# Design review: an antibody Fv against a Lactobacillaceae group-specific protein

An aspartate on a helix near the C-terminus marks the site on this target, a group-specific protein from Lactobacillaceae. In the starting complex it meets a tyrosine and a lysine from the antibody's light chain and a phenylalanine from its heavy chain.

Target sequence: MYDTNLKKFYIAGSFRYVSLINELSARLESLGFTRTYDWTKNGKADSFEKLSKIANKEYKGIRDCDFLIFLFPGGKGANVEFGIATALKKKIYLLDLTNEIQDFEKTSTFYYLDNVYRFAGNVDDFPKFIEVQEVKVD

Starting Fv: VH: QVQLVQSGAEVKKPGSSVKVSCKASGYTSNNKQMHWVRQAPGQGLEWMGIINMTFGRAYYNQRFKGRVTITADESTSTAYMELSSLRSEDTAVYYCARLDNNYFAFAYWGQGTLVTVSS VL: DIVMTQTPLSLSVTPGQPASISCRSSQSLLDRFGTIYLHWYLQKPGQSPQLLIYKVSQRASGVPDRFSGSGSGTDFTLKISRVEAEDVGVYYCMQLERRPYTFGQGTKLEIK

Co-folded model of the target and the binder:
Amino acid sequence: MYDTNLKKFYIAGSFRYVSLINELSARLESLGFTRTYDWTKNGKADSFEKLSKIANKEYKGIRDCDFLIFLFPGGKGANVEFGIATALKKKIYLLDLTNEIQDFEKTSTFYYLDNVYRFAGNVDDFPKFIEVQEVKVD
Amino acid sequence: QVQLVQSGAEVKKPGSSVKVSCKASGYTSNNKQMHWVRQAPGQGLEWMGIINMTFGRAYYNQRFKGRVTITADESTSTAYMELSSLRSEDTAVYYCARLDNNYFAFAYWGQGTLVTVSS
Amino acid sequence: DIVMTQTPLSLSVTPGQPASISCRSSQSLLDRFGTIYLHWYLQKPGQSPQLLIYKVSQRASGVPDRFSGSGSGTDFTLKISRVEAEDVGVYYCMQLERRPYTFGQGTKLEIK
């Protein structure tokens, strides 16, 4: 039994990283974590009603998570989700995919808040990096 | 350069407790975890636990359950390991260690703190 | 707990000769995602442990190329192609796959 099995996660990232997001999700689930909402299975929204429905599910997914994963650089939606998670006082694990988090033209002051764990090592180590940080308190 | 500097050697009586400190320097402010490893004289290495210094959460090797407490003071970048109800077999060198994110292995070790438990 | 078993526990080697150390885990360290968190450390006399090999086969910065690691699953090997006097110490394998993290018993390398 994994000591992580009650911890839930939400992944925020650009659609261009869908393949990586799916792989990260599978690796985290193999470590005992549970995903709150998989938005990668939705098609593109083609109506304002569908946009609203998707947004409500995403918000609920963020609200219900124990931590959020943010893939840097993020697109418009991922950065909004980052902001929601910050306001809800969630831990954020930021994966720096381009090694540019320290570039002042591409970074944000908000990525340096105390709730943000930045990681710029080997992407394959990122799920283990999260596991090391996420320990059950007895 | 990451550096880990530990408190000095201690001599303790059975049944007492010891608190070893480990001060870290040369790292980014929010990537803070610390592991503790001990080594009895002439013996191998034994992992004791980890703390996330930002959130103050610790995980303990079950071998030390109820006797070890790992804490941190983020303002001074210092982690502490306290071992209670000391026995002679707790005589060991106690190390702090930190993972390097590029190797994902213990690349940084303190100098070690000898704790001698004798009656 | 994953038990790490090293053989031999002691080696005595003539300088310039090869050395080989085996490490066996009680459970497979191979997972479906391919990364194996099996590391090797050297503790020279009077010093803290130092990282030699990470993730089975990768040399840490500054480690001479006479050190190599190999293996998968449960069986891992550290090789020194030509032992030098500075290689004296105790070698440990270590798994970072599952808590509690565990070390082998150590292999003491001495010069004849």
């Amino acid at each position: 039994m994994y000591d992580t099995n009650l911890k839930k996660f939400y992944i925020a990232g650009s659609f261009r990283y869908v393949s990586l997001i799916n792989e990260l999700s599978a690796r985290l689930e193999s470590l005992g974590f549970t995903r709150t909402y998989d938005w990668t299975k939705n098609g593109k929204a083609d109506s304002f009603e569908k946009l609203s429905k998707i947004a409500n599910k995403e918000y609920k997914g963020i609200r219900d998570c124990d931590f959020l994963i943010f893939l840097f650089p993020g697109g418009k939606g991922a950065n909004v989700e980052f902001g929601i998670a910050t306001a809800l006082k969630k831990k954020i694990y930021l994966l720096d995919l381009t090694n540019e988090i320290q570039d002042f033209e591409k970074t944000s002051t908000f990525y340096y808040l105390d709730n943000v764990y930045r990681f710029a090592g080997n992407v394959d180590d990122f799920p283990k990096f999260i596991e090391v940080q996420e320990v059950k308190v007895d | 350069q990451v550096q880990l500097v530990q408190s000095g050697a201690e001599v303790k009586k059975p049944g007492s407790s010891v608190k070893v400190s480990c001060k870290a320097s040369g790292y980014t402010s929010n990537n803070k975890q610390m592991h503790w490893v001990r080594q009895a004289p002439g013996q191998g290495l034994e992992w004791m636990g980890i703390i996330n210094m930002t959130f103050g959460r610790a995980y303990y090797n079950q071998r030390f359950k109820g006797r070890v407490t790992i804490t941190a003071d983020e303002s001074t970048s210092t982690a502490y390991m306290e071992l209670s109800s000391l026995r002679s077999e707790d005589t060991a060198v106690y190390y702090c260690a930190r993972l390097d994110n590029n190797y994902f292995a213990f690349a940084y070790w303190g100098q070690g703190t000898l704790v001698t438990v004798s009656s | 707990d994953i038990v790490m078993t090293q053989t031999p526990l002691s080696l005595s080697v003539t300088p310039g000769q090869p050395a080989s150390i085996s490490c066996r885990s009680s459970q497979s360290l191979l997972d479906r995602f391919g990364t194996i968190y099996l590391h090797w450390y050297l503790q020279k006399p009077g010093q803290s442990p130092q990282l030699l090999i990470y993730k089975v086969s990768q040399r840490a910065s500054g480690v001479p190329d006479r050190f190599s690691g190999s293996g998968s699953g449960t069986d891992f090997t550290l090789k020194i192609s030509r032992v030098e006097a500075e290689d004296v110490g105790v070698y440990y394998c270590m798994q970072l796959e599952r808590r509690p993290y565990t070390f082998g018993q150590g292999t003491k390398l001495e010069i004849k």

All structures and binding effects described here are computed, and none has been measured. Numbering runs sequentially along each chain rather than by an antibody scheme.

## Round 1: light-chain Tyr37→Trp

Light-chain Tyr37, in CDR-L1, hydrogen-bonds to target Asp125 and rests against target Lys128. The Tyr37→Trp variant's predicted engagement with the target fades sharply.

No reliable bound arrangement emerges. Tryptophan lacks the hydroxyl and needs more room, so it probably sacrifices the hydrogen bond while crowding the helix. The starting design remains the running best.

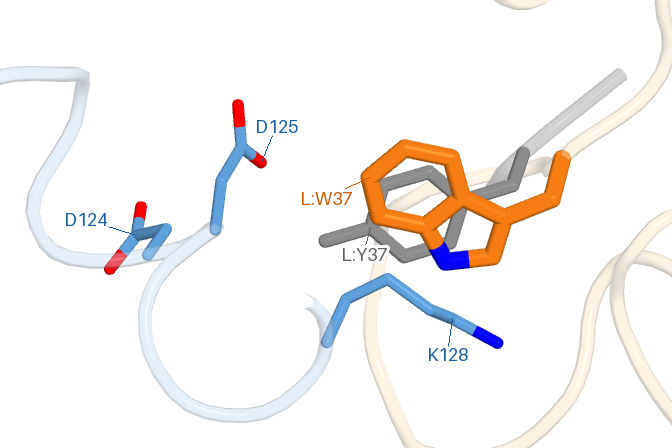
Light-chain Tyr37→Trp beside target Asp124, Asp125 and Lys128, with the old side chain gray, the new one orange and target residues blue. The close-ups each come from a single predicted structure, whose polar contacts are dashed; the discussion ignores those that don't recur across predictions.

## Round 2: heavy-chain Phe55→Val + light-chain Lys55→Tyr

Heavy-chain Phe55, in CDR-H2, lies against target Lys91 and Tyr117, while light-chain Lys55, in CDR-L2, forms a salt bridge with target Asp125. The predicted effect on binding, judged against the running best, is a large reduction.

The complex cannot be modelled with confidence. Losing either the ring's broad surface or the charge pair could be responsible, and both edits are dropped.

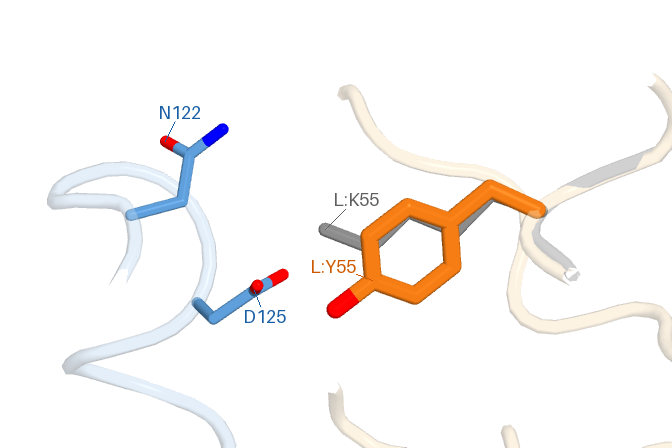
Light-chain Lys55→Tyr, overlaid on the earlier design's pose, near target Asn122 and Asp125.

## Round 3: heavy-chain Phe104→Leu + light-chain Ile36→Thr

Heavy-chain Phe104, in CDR-H3, nestles among target Asp125, Lys128, Phe129 and Val132. Light-chain Ile36, in CDR-L1, makes no lasting contact. The pair is predicted to leave complex formation essentially unaffected.

Leucine keeps those partners except Val132, suggesting that an aliphatic side chain can replace the ring. Light-chain Phe33 and Leu96 gain backbone hydrogen bonds to target Arg27 and Lys128 respectively, while heavy-chain Asn101 leaves target Phe119. The running best stands.

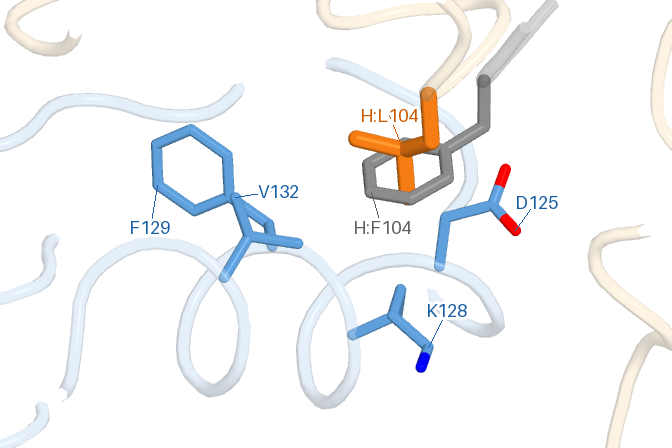
Heavy-chain Phe104→Leu among target Asp125, Lys128, Phe129 and Val132.

## Round 4: heavy-chain Phe55→Asp + light-chain Arg32→Trp + Tyr37→Glu + Arg99→Thr

Heavy-chain Phe55 covers target Lys91 and Tyr117. On the light chain, Arg32 grazes target Ala26 and Ser30, Tyr37 bonds to target Asp125, and Arg99 in CDR-L3 engages target Asp3 and the Glu131 backbone. After these edits, the binder is expected to show a large loss in affinity relative to the running best.

The model settles on no dependable placement. Glutamate near target Asp125 would plausibly be repelled, but no single edit can be blamed. None is kept.

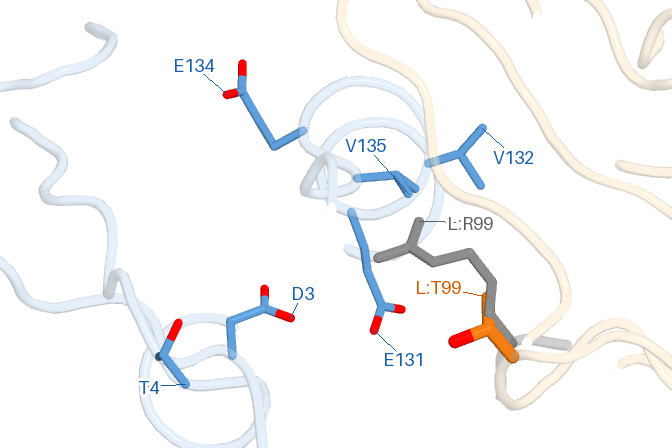
Light-chain Arg99→Thr near target Asp3, Glu131 and Glu134.

## Round 5: heavy-chain Thr54→Glu + Tyr59→Val

In CDR-H2, heavy-chain Thr54 skims target Asp114 and Tyr117, and heavy-chain Tyr59 leans on target Asp3 and Val135. This variant, set against the running best, is a weaker predicted binder.

Glutamate gains a hydrogen bond to target Tyr117, while valine keeps only target Val135. The lost ring, or an acid placed near target Asp114, may outweigh the new bond. Both edits are discarded.

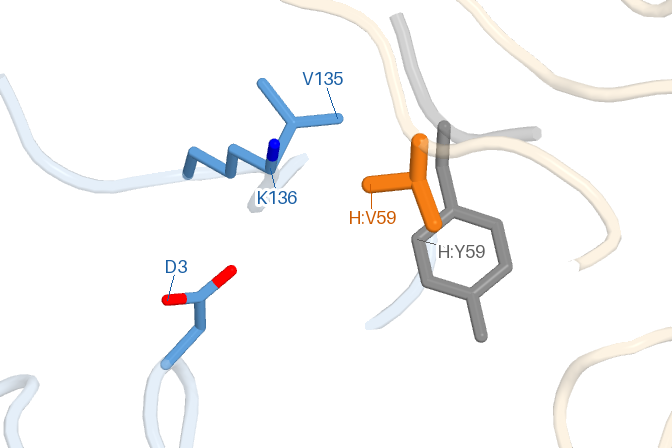
Heavy-chain Tyr59→Val beside target Asp3, Val135 and Lys136.

## Round 6: heavy-chain Arg57→Thr

Heavy-chain Arg57, in CDR-H2, contacts target Val137 and sits close to target Lys7 and Lys91, which share its positive charge. The Arg57→Thr variant's predicted engagement with the target intensifies.

Threonine only brushes target Gln133, and heavy-chain Phe55 spreads onto target Tyr93 and Asn115. Relief of repulsion likely explains the gain, which comes despite losses that include the salt bridge from light-chain Arg99 to target Asp3. This becomes the running best.

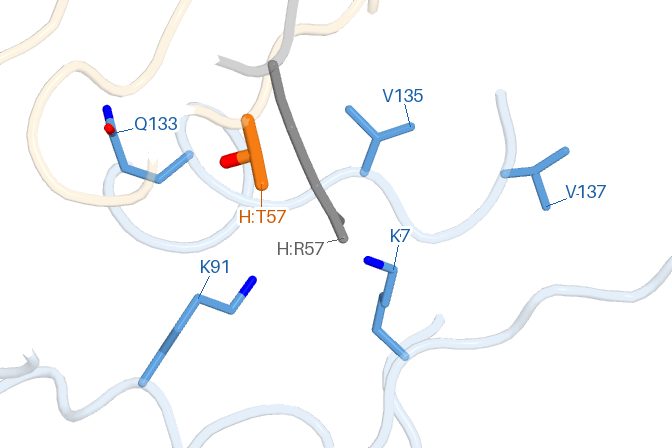
Heavy-chain Arg57→Thr with target Lys7, Lys91, Gln133 and Val137.

## Round 7: heavy-chain Gln33→Gly

Heavy-chain Gln33, in CDR-H1, rests against target Gln133. The computed effect of Gln33→Gly on binding is a reduction.

Glycine holds no steady contact. Heavy-chain Asn30 and Lys32 gain backbone hydrogen bonds to target Gln133, but heavy-chain Asn52 loses its bond there, and heavy-chain Phe55 leaves target Tyr93 and Asn115. With these neighbours, glutamine may help position CDR-H2. The edit is not adopted.

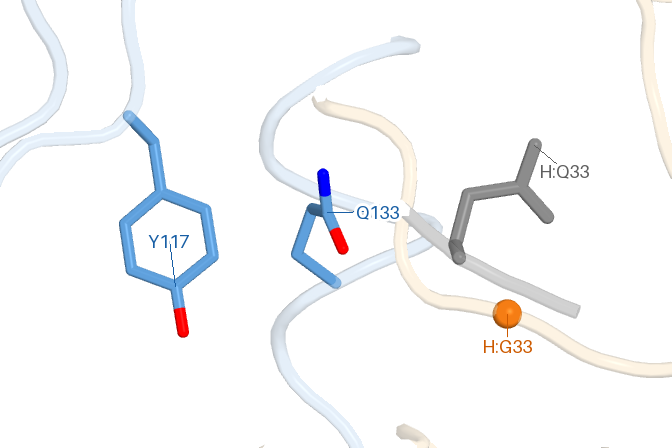
Heavy-chain Gln33→Gly near target Tyr117 and Gln133.

## Round 8: heavy-chain Phe55→Asp + Leu99→Pro + Phe104→Asn + light-chain Arg99→Trp

On the heavy chain, Phe55 covers the patch around target Tyr117, Leu99 in CDR-H3 grazes target Val132, and Phe104 fits against the Asp125 helix. Light-chain Arg99 bonds to the backbone of target Glu131. Together the edits are predicted to strongly disfavor complex formation.

There is no trustworthy structure to inspect. Making both phenylalanines polar probably strips away hydrophobic packing, and proline may distort CDR-H3. The running best is unchanged.

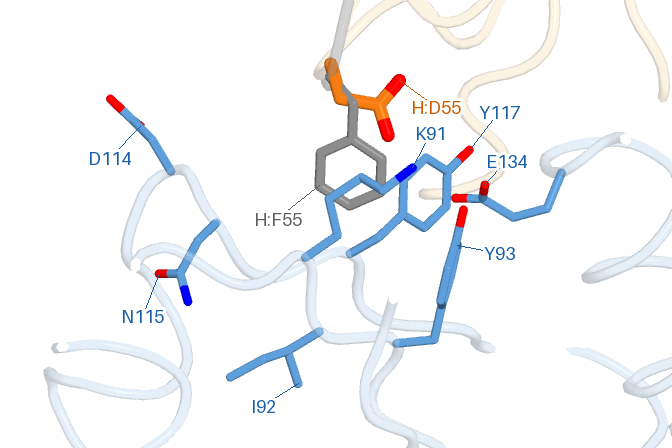
Heavy-chain Phe55→Asp, overlaid on the earlier design's pose, with target Lys91, Tyr93, Asn115 and Tyr117.

## Round 9: heavy-chain Thr54→Val + Ala58→Arg

Heavy-chain Thr54 now lies against target Tyr117, and heavy-chain Ala58, also in CDR-H2, has no stable partner. After these edits, the binder is expected to show a gain in affinity over the running best.

Valine keeps the tyrosine contact, arginine just reaches target Val135, and light-chain Arg99 regains its salt bridge to target Asp3. A nonpolar side chain of threonine's shape may suit the ring, though the edits' shares cannot be separated. Both are carried forward.

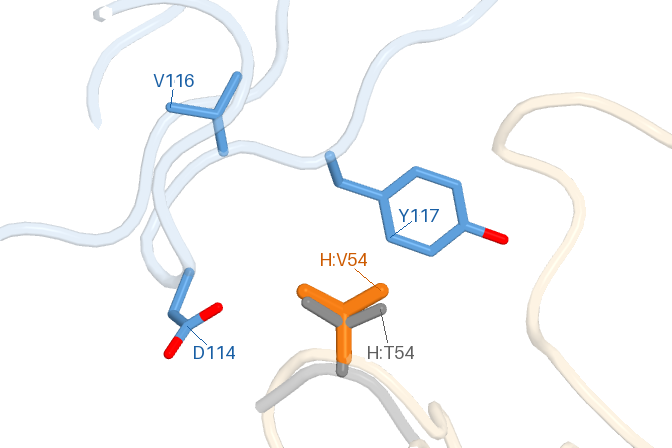
Heavy-chain Thr54→Val beside target Asp114, Val116 and Tyr117.

## Round 10: heavy-chain Val54→Leu + Phe104→Arg

Heavy-chain Val54 touches target Tyr117, and heavy-chain Phe104 meets target Asp125, Lys128, Phe129 and Val132. This variant, set against the running best, is a far weaker predicted binder.

Its placement is uncertain. Arginine could in principle pair with target Asp125, but it brings charge to a largely nonpolar patch beside target Lys128. The longer leucine may also contribute. Neither edit stays.

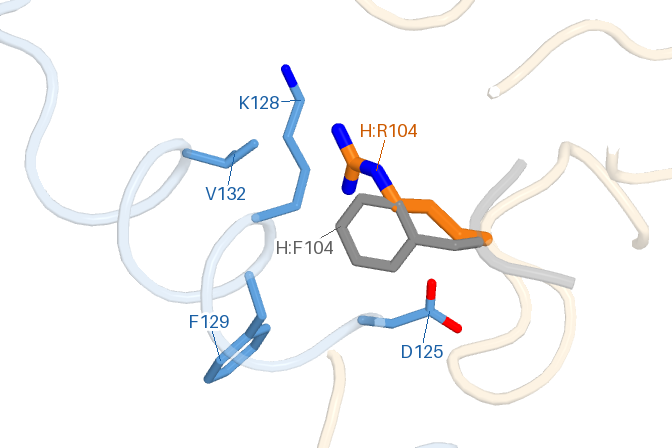
Heavy-chain Phe104→Arg among target Asp125, Lys128, Phe129 and Val132.

## Round 11: heavy-chain Asn31→Phe + Lys32→Trp + Asn101→Tyr + light-chain Phe33→Gln

In CDR-H1, heavy-chain Asn31 skims target Tyr117, to which heavy-chain Lys32 makes a backbone hydrogen bond. Heavy-chain Asn101, in CDR-H3, meets target Phe119, and light-chain Phe33, in CDR-L1, covers target Ala26, Arg27 and Ser30. The variant's predicted engagement with the target fades.

The new phenylalanine and tyrosine both reach target Phe129, and glutamine contacts target Arg27 and Leu31. However, tryptophan finds no steady partner, and heavy-chain Ile50, Asn52 and Phe55 each lose packing. The added bulk may displace CDR-H2. All the edits are dropped.

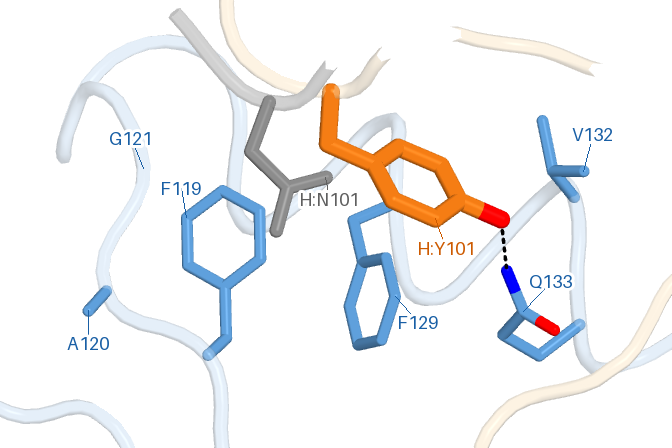
Heavy-chain Asn101→Tyr near target Phe119, Phe129 and Gln133.

## Round 12: heavy-chain Leu99→Asn + light-chain Tyr101→Leu

Heavy-chain Leu99 and light-chain Tyr101, in CDR-H3 and CDR-L3, both lightly touch target Val132. The predicted effect on binding, judged against the running best, is a large reduction.

No credible complex results, and such slight contacts do not explain the loss. These residues may support the loops where the two chains meet. Both originals are retained.

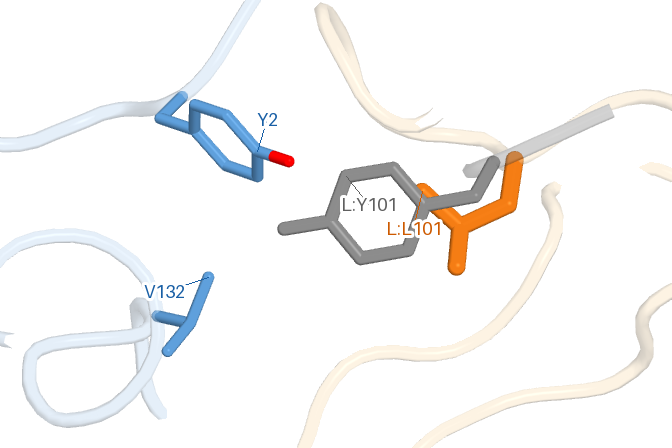
Light-chain Tyr101→Leu with target Tyr2 and Val132.

## Round 13: light-chain Leu96→Ile

Light-chain Leu96, in CDR-L3, makes glancing contact with target Lys128. Leu96→Ile is predicted to strongly disfavor complex formation.

Isoleucine actually gains packing and a backbone hydrogen bond with that lysine, so local contacts do not explain the result. Farther away, heavy-chain Lys32 and Asn52 lose interactions with target Tyr117, hinting that branching near the backbone shifts the whole Fv. Leucine stays.

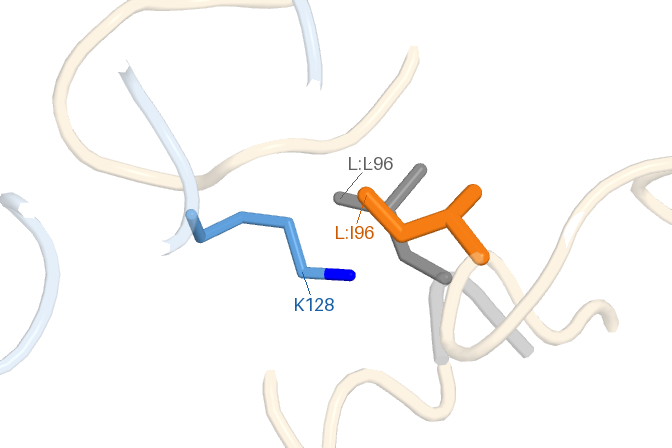
Light-chain Leu96→Ile beside target Lys128.

## Round 14: heavy-chain Asn102→Asp

Heavy-chain Asn102, in CDR-H3, brushes target Gly121 and Asp125. After Asn102→Asp, the binder is expected to show rough parity in affinity with the running best.

Aspartate makes the same faint contacts, so the position is probably too peripheral for the charge to matter. The edit is not carried forward.

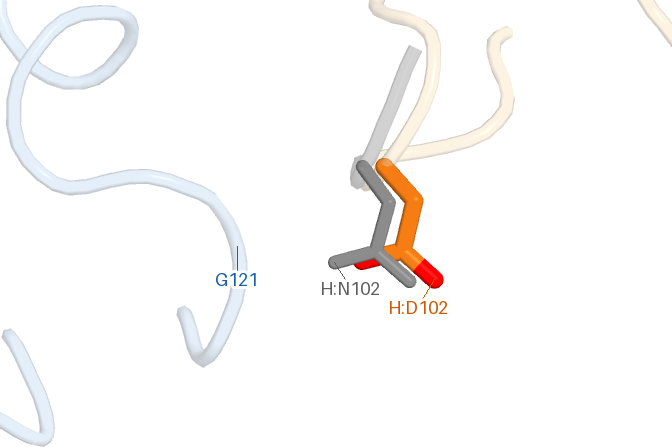
Heavy-chain Asn102→Asp near target Gly121.

## Round 15: heavy-chain Gln33→Gly + Asn52→Asp + Phe104→Leu + light-chain Thr35→Leu

Heavy-chain Gln33 now only grazes target Tyr117 and Gln133, while heavy-chain Asn52, in CDR-H2, rests on the former and bonds to the latter. Heavy-chain Phe104 sits against the target helix, where light-chain Thr35, in CDR-L1, skims target Asp125. This variant, set against the running best, is a stronger predicted binder.

Heavy-chain Asp52 forms a salt bridge with target Lys91 and a hydrogen bond to target Tyr117. Light-chain Leu35 meets target Asp124, heavy-chain Leu104 again gives up target Val132, and heavy-chain Lys32 bonds to the target backbone at Asp114 and Val116.

The new charge pair is a plausible contributor, but no variant isolates it. Glycine, unfavorable alone in round 7, may be tolerated in this setting or simply outweighed. All four edits enter the running best.

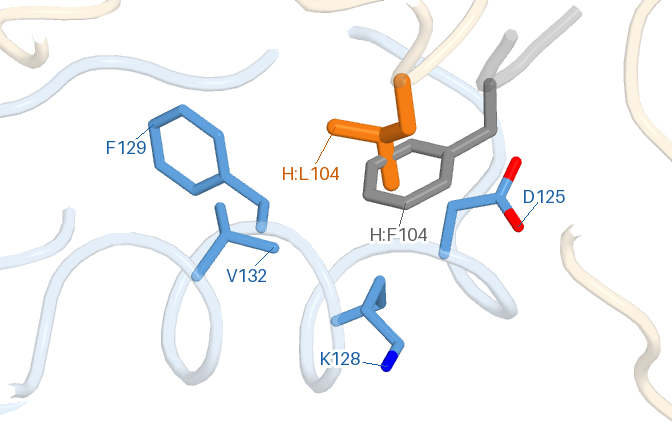
Heavy-chain Phe104→Leu against target Asp125, Lys128, Phe129 and Val132.

## Round 16: heavy-chain Leu99→Met + light-chain Phe33→Tyr

Heavy-chain Leu99 now presses on target Val132, and light-chain Phe33 on target Arg27 and Ser30. The variant's predicted engagement with the target remains about steady.

Methionine preserves the valine contact, and tyrosine keeps only the arginine. Light-chain Arg99 loses a salt bridge to target Glu131. Both replacements seem similar enough to be tolerated, but neither is kept.

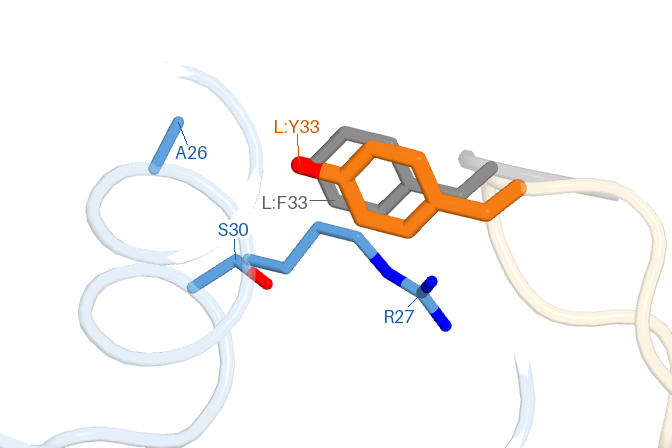
Light-chain Phe33→Tyr beside target Ala26, Arg27 and Ser30.

## Round 17: light-chain Phe33→Tyr

Light-chain Phe33, lying against target Arg27 and Ser30, is here changed alone. The computed effect on binding, judged against the running best, is roughly neutral.

Tyrosine again holds only target Arg27, and heavy-chain Lys32 loses its bond to the backbone of target Val116. The hydroxyl appears to add nothing useful, and the running best stands.

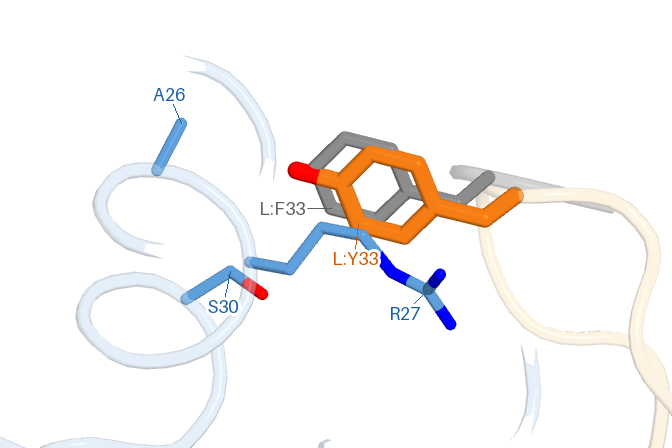
Light-chain Phe33→Tyr with target Ala26, Arg27 and Ser30.

## The overall best design

The round 15 design is the overall best, with a confidently modelled interface and far better predicted binding than the start. It carries heavy-chain Gln33→Gly + Asn52→Asp + Thr54→Val + Arg57→Thr + Ala58→Arg + Phe104→Leu and light-chain Thr35→Leu.

Final Fv: VH: QVQLVQSGAEVKKPGSSVKVSCKASGYTSNNKGMHWVRQAPGQGLEWMGIIDMVFGTRYYNQRFKGRVTITADESTSTAYMELSSLRSEDTAVYYCARLDNNYLAFAYWGQGTLVTVSS VL: DIVMTQTPLSLSVTPGQPASISCRSSQSLLDRFGLIYLHWYLQKPGQSPQLLIYKVSQRASGVPDRFSGSGSGTDFTLKISRVEAEDVGVYYCMQLERRPYTFGQGTKLEIK

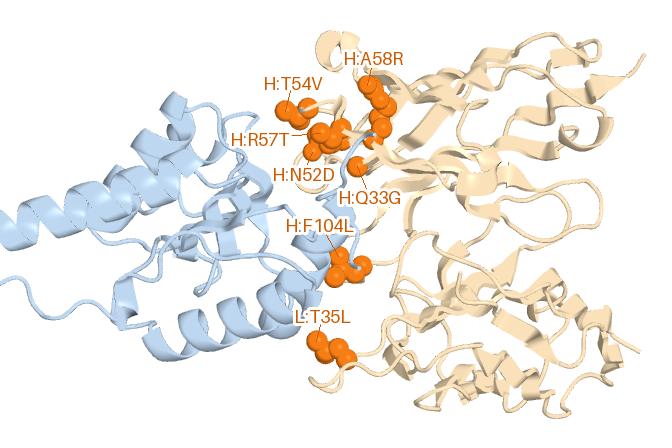
The whole final complex, with the target pale blue, the binder pale orange and side chains that differ from the start as orange spheres.

## What this target wants

At the target's Asp125 helix, the predictions favor a hydrogen-bonding tyrosine at light-chain 37, a positive lysine at light-chain 55, and a hydrophobic phenylalanine or leucine at heavy-chain 104. Leucine or methionine at heavy-chain 99 covers target Val132, and light-chain Arg99 complements target Asp3 and Glu131.

Around target Lys91 and Tyr117, they favor heavy-chain Phe55 and a small neutral residue at heavy-chain 57. Heavy-chain Asp52 and Val54 also fit, though their support comes only from combined edits.

The predictions argue against positive charge near target Lys7 and Lys91, tryptophan at light-chain 37 and isoleucine at light-chain 96. Less directly, they discourage polar residues at heavy-chain 99 and 104 and added bulk in CDR-H1. Faint contact with the target does not make a position safe to change.